Biochemist: The target is a VapC9 PIN-like domain-containing protein from Nitrososphaerota: MVEVICDTSFLIHLATRKIKNMDSINTEIGQIQFVVPSAVLNELKKLSKSQKKKQDAITTLEFARNLKTTQMSGKFADQAIIERVRKRGGIIATVDNELKNKIKSLNGSVMSFSNDKIVLES

The starting design is a 64-residue minibinder: PPSEAQFEIVRNFVRRLALIFLLQNSSKEDRRRAVQNIIRFGRKQGLSKDEIREVIREVLAEVQ

This is the structural model for those sequences.
């Protein structure tokens, strides 16, 4: 079982967008488990109370009830994720190019979306 | 009666959870909890429990 840590951008995409390659991901990297940091849940809760992306955030929170959550040190989601990768490595799921580049520079692995497909970029 | 758009919202929610079950080793308890969450979500979208069950059957049949 390989844990994949989701940022807010990826989790919203996972919960709300079409995905075409579900079967091939399992054969490429084995059995995975998506994990949601507590800071990401807090960001989604704030978005659900705002006017911007309110409905997507509500849907994503309901979807995330079916995912494992994890406590991470730090107040901000991207900082917490970067610190976890620096210490332990891992696979981070994000669509944010700045975060992708930072994770790759730390020799972490990036999962993302390309053309409605989930891809492992490194 | 719910609109086709409301049905499609619930269908997509179920499809996403089916993705999770394909990618994760889900227990029977996890699947039962997911059905409960689908029913809660679908009722918020305006579907009846029976309509939600039909959506679940349709999506599970198409996921191959």

Where do they meet?

Structural biologist: The binder's first helix lies across target Ala15, Ile19, Phe63 and Leu67, reaching the strand from Ile32 to Phe34. Its second helix faces target Thr59, Glu62, Arg65 and Asn66. These structures and all the changes in binding are computed, not measured.

Biochemist: What does the mutation F41V do? Binder Phe41 rests against target Thr59 and Glu62.

Structural biologist: The variant ranks lower than the start. Valine touches Glu62 but loses Thr59, probably because it is too short to cover both.

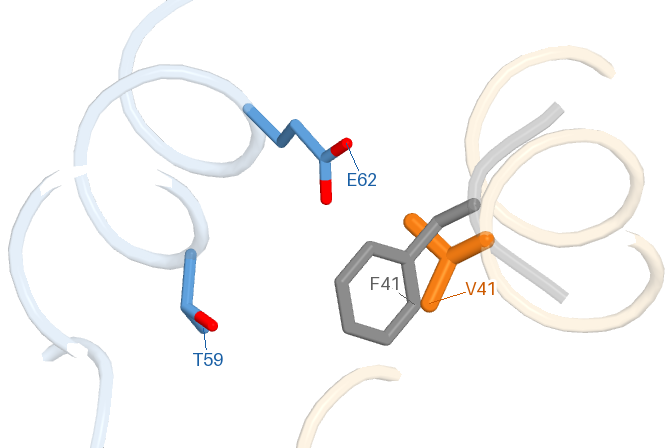
F41V beside target Thr59 and Glu62, with the old side chain gray, the new one orange and target residues blue. Throughout, dashed lines are the polar contacts of just the one model drawn; the description keeps to bonds found in a majority of the models.

Biochemist: And Q24E? Binder Gln24 lies against target Gln33 and hydrogen-bonds to the backbone of Phe34.

Structural biologist: Predicted binding is weaker. Glutamate keeps both contacts, so they don't explain it, though partly burying a charge may be costly.

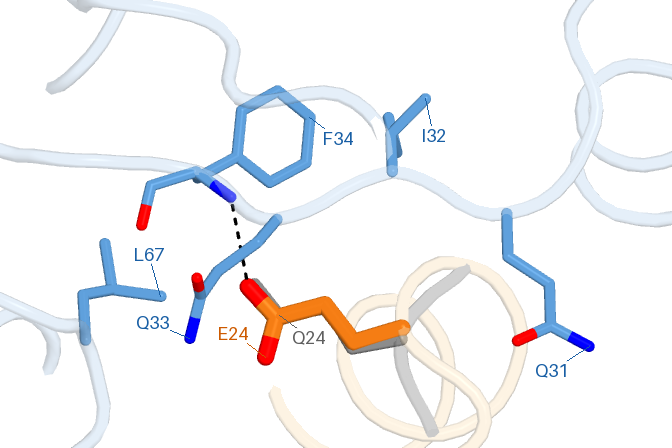
Q24E with target Gln31 to Phe34 and Leu67.

Biochemist: Next is L22F+A34G+F41L. Binder Leu22 makes a backbone hydrogen bond to target Asn26, Ala34 grazes Asn66, and Phe41 covers Thr59 and Glu62.

Structural biologist: That is a predicted loss. The binder can't be placed with confidence, and no single mutation can be blamed.

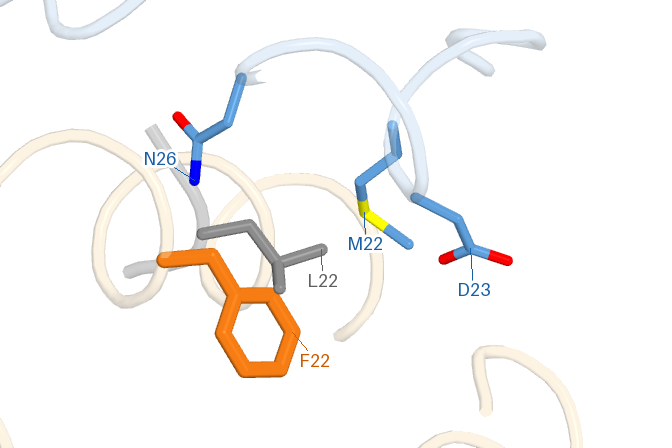
L22F with target Met22, Asp23 and Asn26.

Biochemist: What about L23E? Binder Leu23 nestles among target Ile25, Ile32 and Phe34, and its backbone hydrogen-bonds to that of Ile32.

Structural biologist: It ranks far lower, with no reliable pose. Those hydrophobic neighbors presumably can't compensate a carboxylate for the water it would shed.

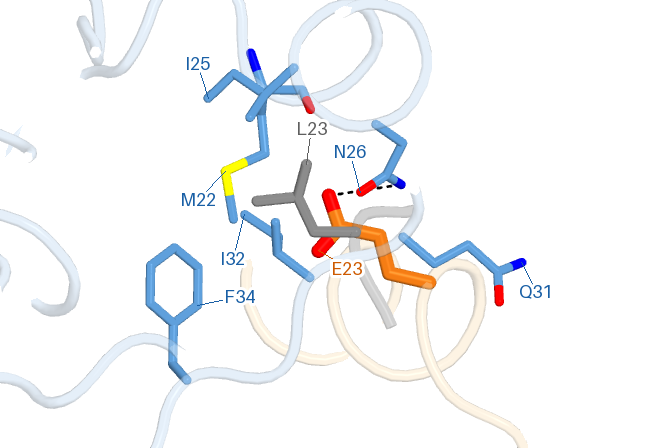
L23E with target Ile25, Ile32, Phe34 and their neighbors.

Biochemist: How does N37Q fare? Binder Asn37 leans on target Arg65 and Asn66, hydrogen-bonding to the latter.

Structural biologist: Predicted binding is much weaker, and the pose is uncertain. Glutamine has the same amide one carbon farther out, which may be too long for this gap.

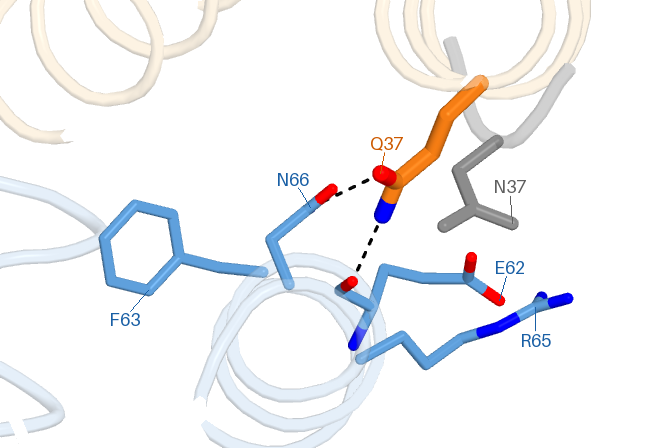
N37Q with target Glu62, Phe63, Arg65 and Asn66.

Biochemist: And L22K? Binder Leu22 has just that backbone bond to target Asn26.

Structural biologist: A large predicted gain makes this the running best. Lys22 has no persistent target contact here, and binder Leu23 loses its backbone bond to Ile32, so the contacts offer no explanation. Lysine may suit an exposed position near the negative charge of target Asp23.

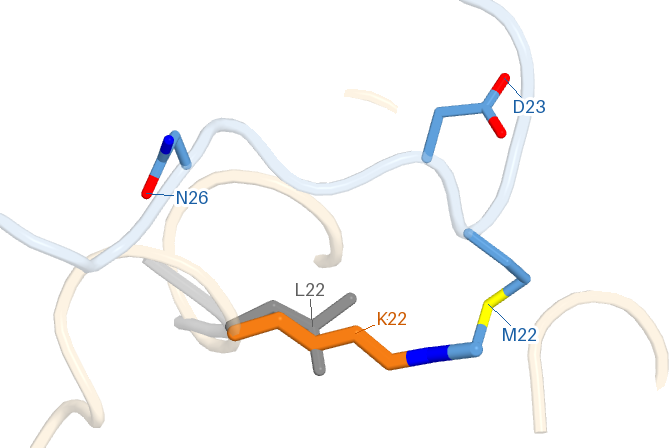
L22K with target Met22, Asp23 and Asn26.

Biochemist: With Lys22 kept, what does Q24M do? Binder Gln24 now touches target Gln33 and Phe34, bonding to the backbone of Phe34 and, through its own backbone, to Gln31.

Structural biologist: The modelled interaction gets stronger, so Met24 joins the running best. It gives up the Phe34 hydrogen bond but adds packing against target Ile32 and Leu67. A flexible nonpolar chain seems to suit this patch, even though binder Leu23 slips off Ile32 and Arg40 loses its salt bridge to Glu62.

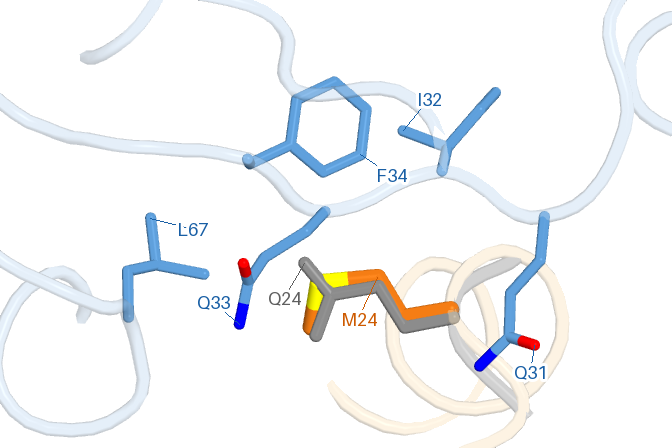
Q24M with target Gln31 to Phe34 and Leu67.

Biochemist: What happens with F41I? Binder Phe41 still spans target Thr59 and Glu62.

Structural biologist: This variant ranks far below the running best. Like valine, isoleucine keeps only Glu62, and binder Phe13 loses Thr59 too. The ring's reach and flat face appear to matter more than hydrophobicity alone.

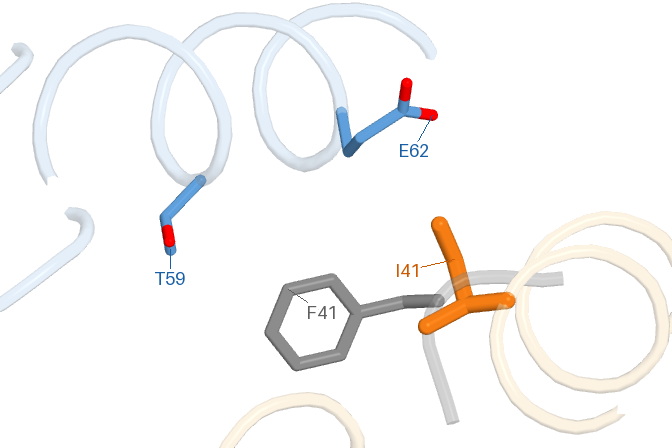
F41I with target Thr59 and Glu62.

Biochemist: And A34M, where binder Ala34 only brushes target Asn66?

Structural biologist: The predicted effect is negative. Methionine also barely meets Asn66, so the added bulk buys no packing. The contacts don't show why it should cost anything.

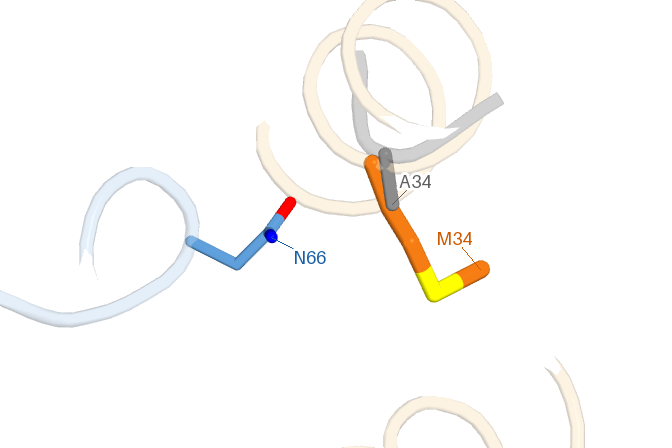
A34M with target Asn66.

Biochemist: How about F13M? Binder Phe13 sits against target Thr59, Glu62 and Phe63.

Structural biologist: Predicted binding weakens. Methionine reaches the same residues, but binder Arg16 loses its hydrogen bonds to the backbone of target Ala15 and Thr16. The rigid ring may seat the helix better.

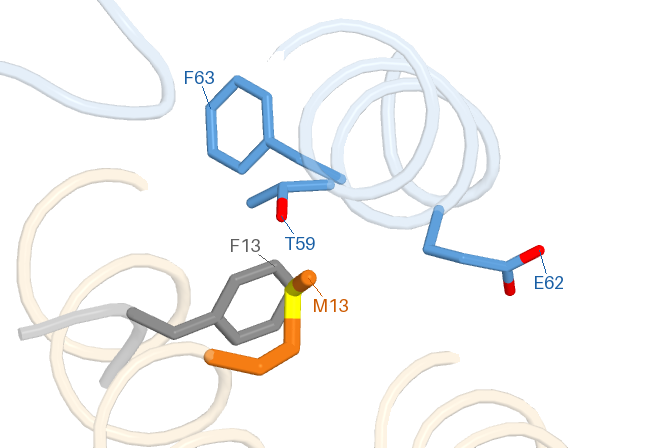
F13M with target Thr59, Glu62 and Phe63.

Biochemist: Then comes P1N+I20V+A34G. Binder Pro1 has no lasting target contact, Ile20 packs against target Leu14, Phe34 and Phe63, and Ala34 skims Asn66.

Structural biologist: It ranks higher, and all three mutations enter the running best. Val20 keeps the same partners, Asn1 stays free, and Gly34 hardly touches Asn66. Binder Arg40 regains its salt bridge to target Glu62 and packs against Arg65. Smaller side chains might let the helices settle differently, but no one mutation can take the credit.

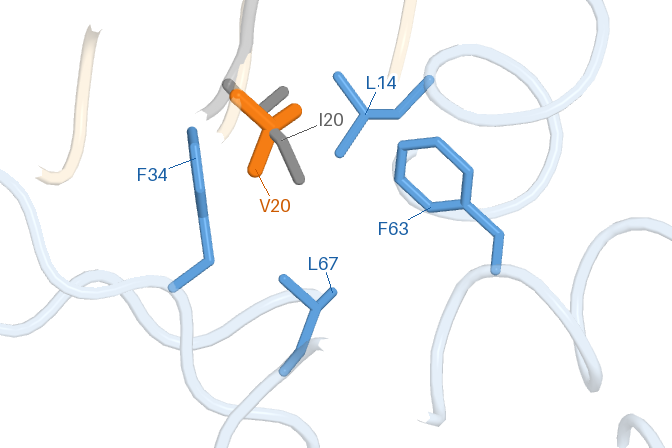
I20V with target Leu14, Phe34, Phe63 and Leu67.

Biochemist: What does L17I do on that background? Binder Leu17 contacts target Phe63 and Asn66.

Structural biologist: It brings a large predicted loss. Isoleucine touches both, yet binder Arg16 loses its bonds to the backbone of target Ala15 and Thr16. Branching next to the main chain may alter how the helix sits.

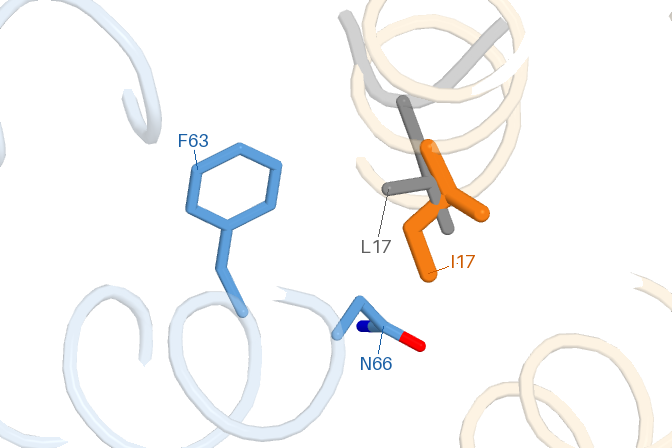
L17I with target Phe63 and Asn66.

Biochemist: And R16W+M24S+N37H? Binder Arg16 hydrogen-bonds to the target backbone from Ala15 to Arg17 and touches Phe63. Met24 lies on target Gln33, Phe34 and Leu67, while Asn37 bonds to Asn66.

Structural biologist: The modelled interaction gets much weaker, and the binder shifts. Trp16 packs against target Leu11, Leu14, Ala15, Thr60 and Phe63 without arginine's hydrogen bonds. Ser24 makes only glancing contact, and His37 bonds to Glu62 and Asn66. The lost bonds and lost strand packing are plausible causes, but they can't be separated.

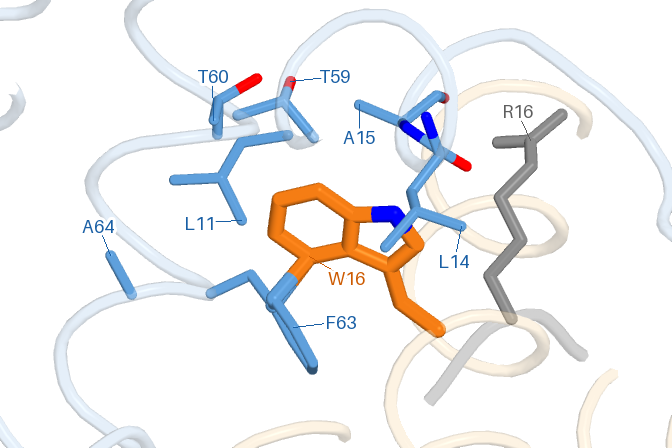
R16W with target Leu11, Leu14, Ala15, Thr59, Thr60, Phe63 and Ala64.

Biochemist: What about N37S, replacing the binder asparagine that touches and bonds to target Asn66?

Structural biologist: It ranks about level, so Asn37 stays. Serine keeps a hydrogen bond to Asn66 and also bonds to target Glu62, including its backbone. Taken with glutamine, this suggests the position suits a short polar side chain.

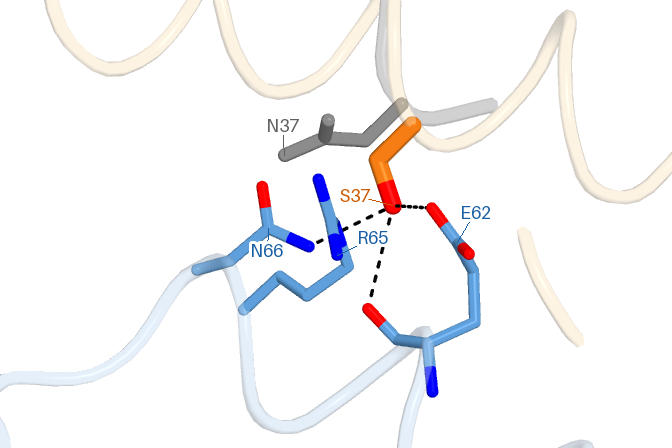
N37S with target Glu62, Arg65 and Asn66.

Biochemist: And L19F? Binder Leu19 rests on target Ile19.

Structural biologist: Predicted binding is essentially unchanged, and Leu19 remains. The ring extends to target Met22, Ile25 and Ile118. However, binder Lys22 loses a salt bridge it has by now formed with Asp23, and Leu23 loses a backbone bond to Asn26. These changes may cancel out.

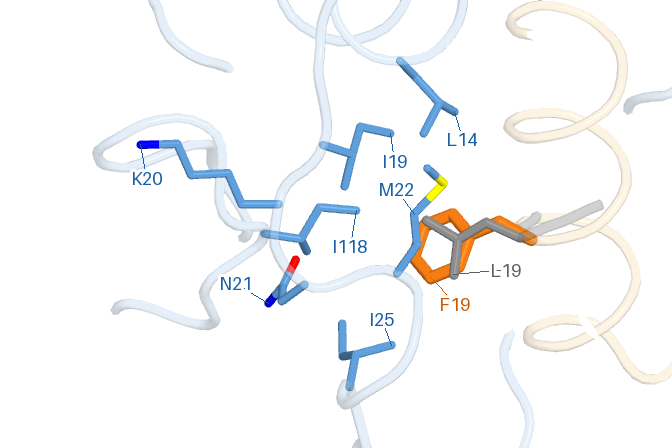
L19F with target Ile19, Met22, Ile25, Ile118 and nearby residues.

Biochemist: How does Q6E+L19F+N37S compare? Binder Gln6 has no stable target contact, Leu19 meets target Ile19, and Asn37 bonds to Asn66.

Structural biologist: The predicted effect is neutral, so none is kept. Phe19 and Ser37 repeat the contacts they make separately, and Glu6 finds no steady partner. The same bonds to target Asp23 and Asn26 disappear, perhaps offsetting the additions again.

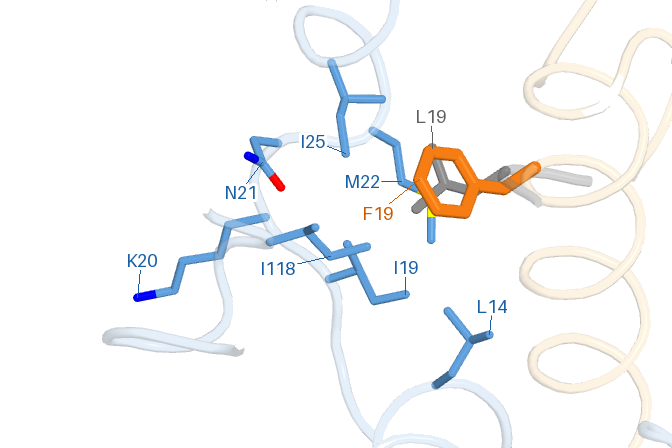
L19F within Q6E+L19F+N37S, with target Ile19, Met22, Ile25, Ile118 and nearby residues.

Biochemist: What of K44M? Binder Lys44 forms a salt bridge with target Glu62.

Structural biologist: It ranks about the same, leaving Lys44 in place. Methionine packs against Glu62 instead. The salt bridge seems dispensable, possibly because binder Arg40 also pairs with that glutamate.

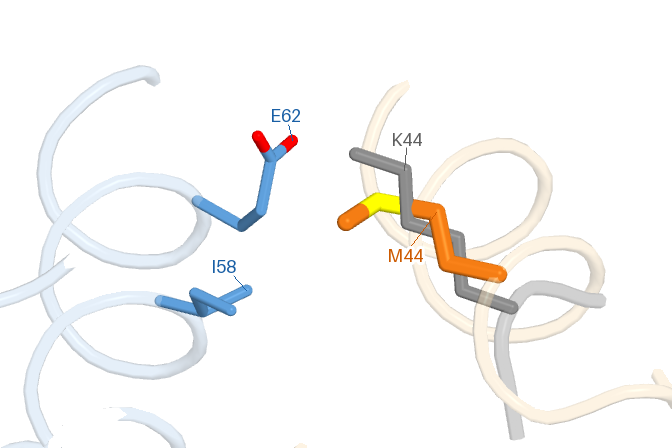
K44M with target Ile58 and Glu62.

Biochemist: And L17V, at the binder leucine that lies against target Phe63 and Asn66?

Structural biologist: Predicted binding is far weaker. Valine keeps Asn66 but loses Phe63, and binder Arg16 again loses its bonds to target Ala15 and Thr16. Since isoleucine reaches Phe63 and also ranks far lower, their shared branching at the beta carbon is a likelier cause than size alone.

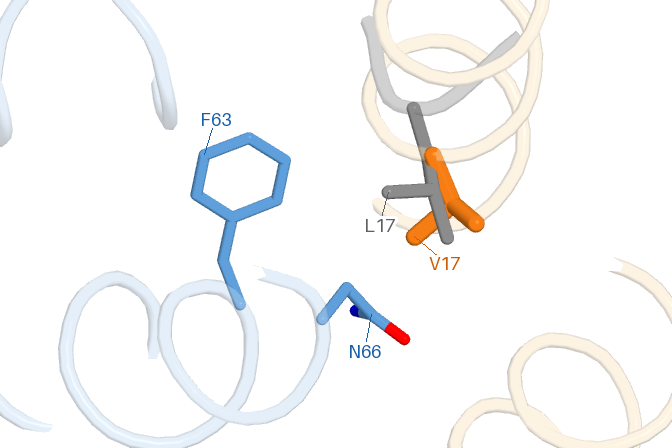
L17V with target Phe63 and Asn66.

Biochemist: Which design is best overall?

Structural biologist: The one carrying P1N+I20V+L22K+Q24M+A34G, which ranks far above the start and has a confidently predicted interface: NPSEAQFEIVRNFVRRLALVFKLMNSSKEDRRRGVQNIIRFGRKQGLSKDEIREVIREVLAEVQ

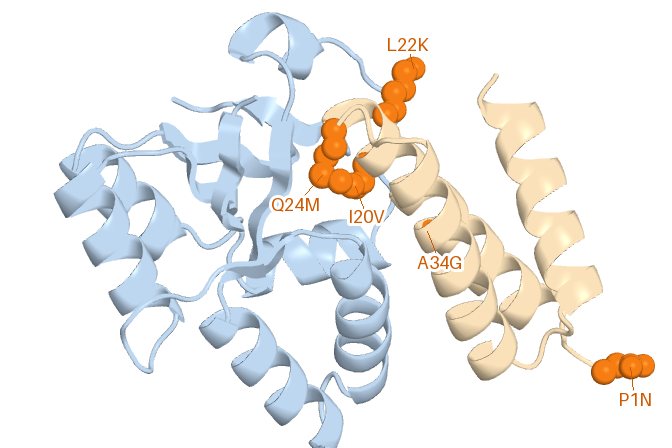
The whole final complex, with the target pale blue, the binder pale orange and side chains that differ from the start as orange spheres.

Biochemist: So what does this target want from a binder?

Structural biologist: The predictions favor a well-fitted nonpolar face around target Phe63 and Phe34. On the binder, that means phenylalanine at 13, leucine at 17 and 23, a compact aliphatic residue at 20, and methionine at 24 reaching target Leu67. On the second helix, they favor phenylalanine at 41 across target Thr59 and Glu62, with asparagine or serine at 37 bonding to Asn66.

At the edges, lysine is favored over leucine at binder position 22, near target Asp23. Binder Arg16 bonds to the target backbone and Arg40 pairs with Glu62, though neither is varied alone. Position 19 tolerates phenylalanine, and 44 tolerates methionine.

The predictions argue against glutamate at binder positions 23 and 24, valine or isoleucine at 17 and 41, methionine at 13 and 34, and glutamine at 37. Even a small change of shape can bring a large predicted loss here, while extra contacts don't guarantee a predicted gain.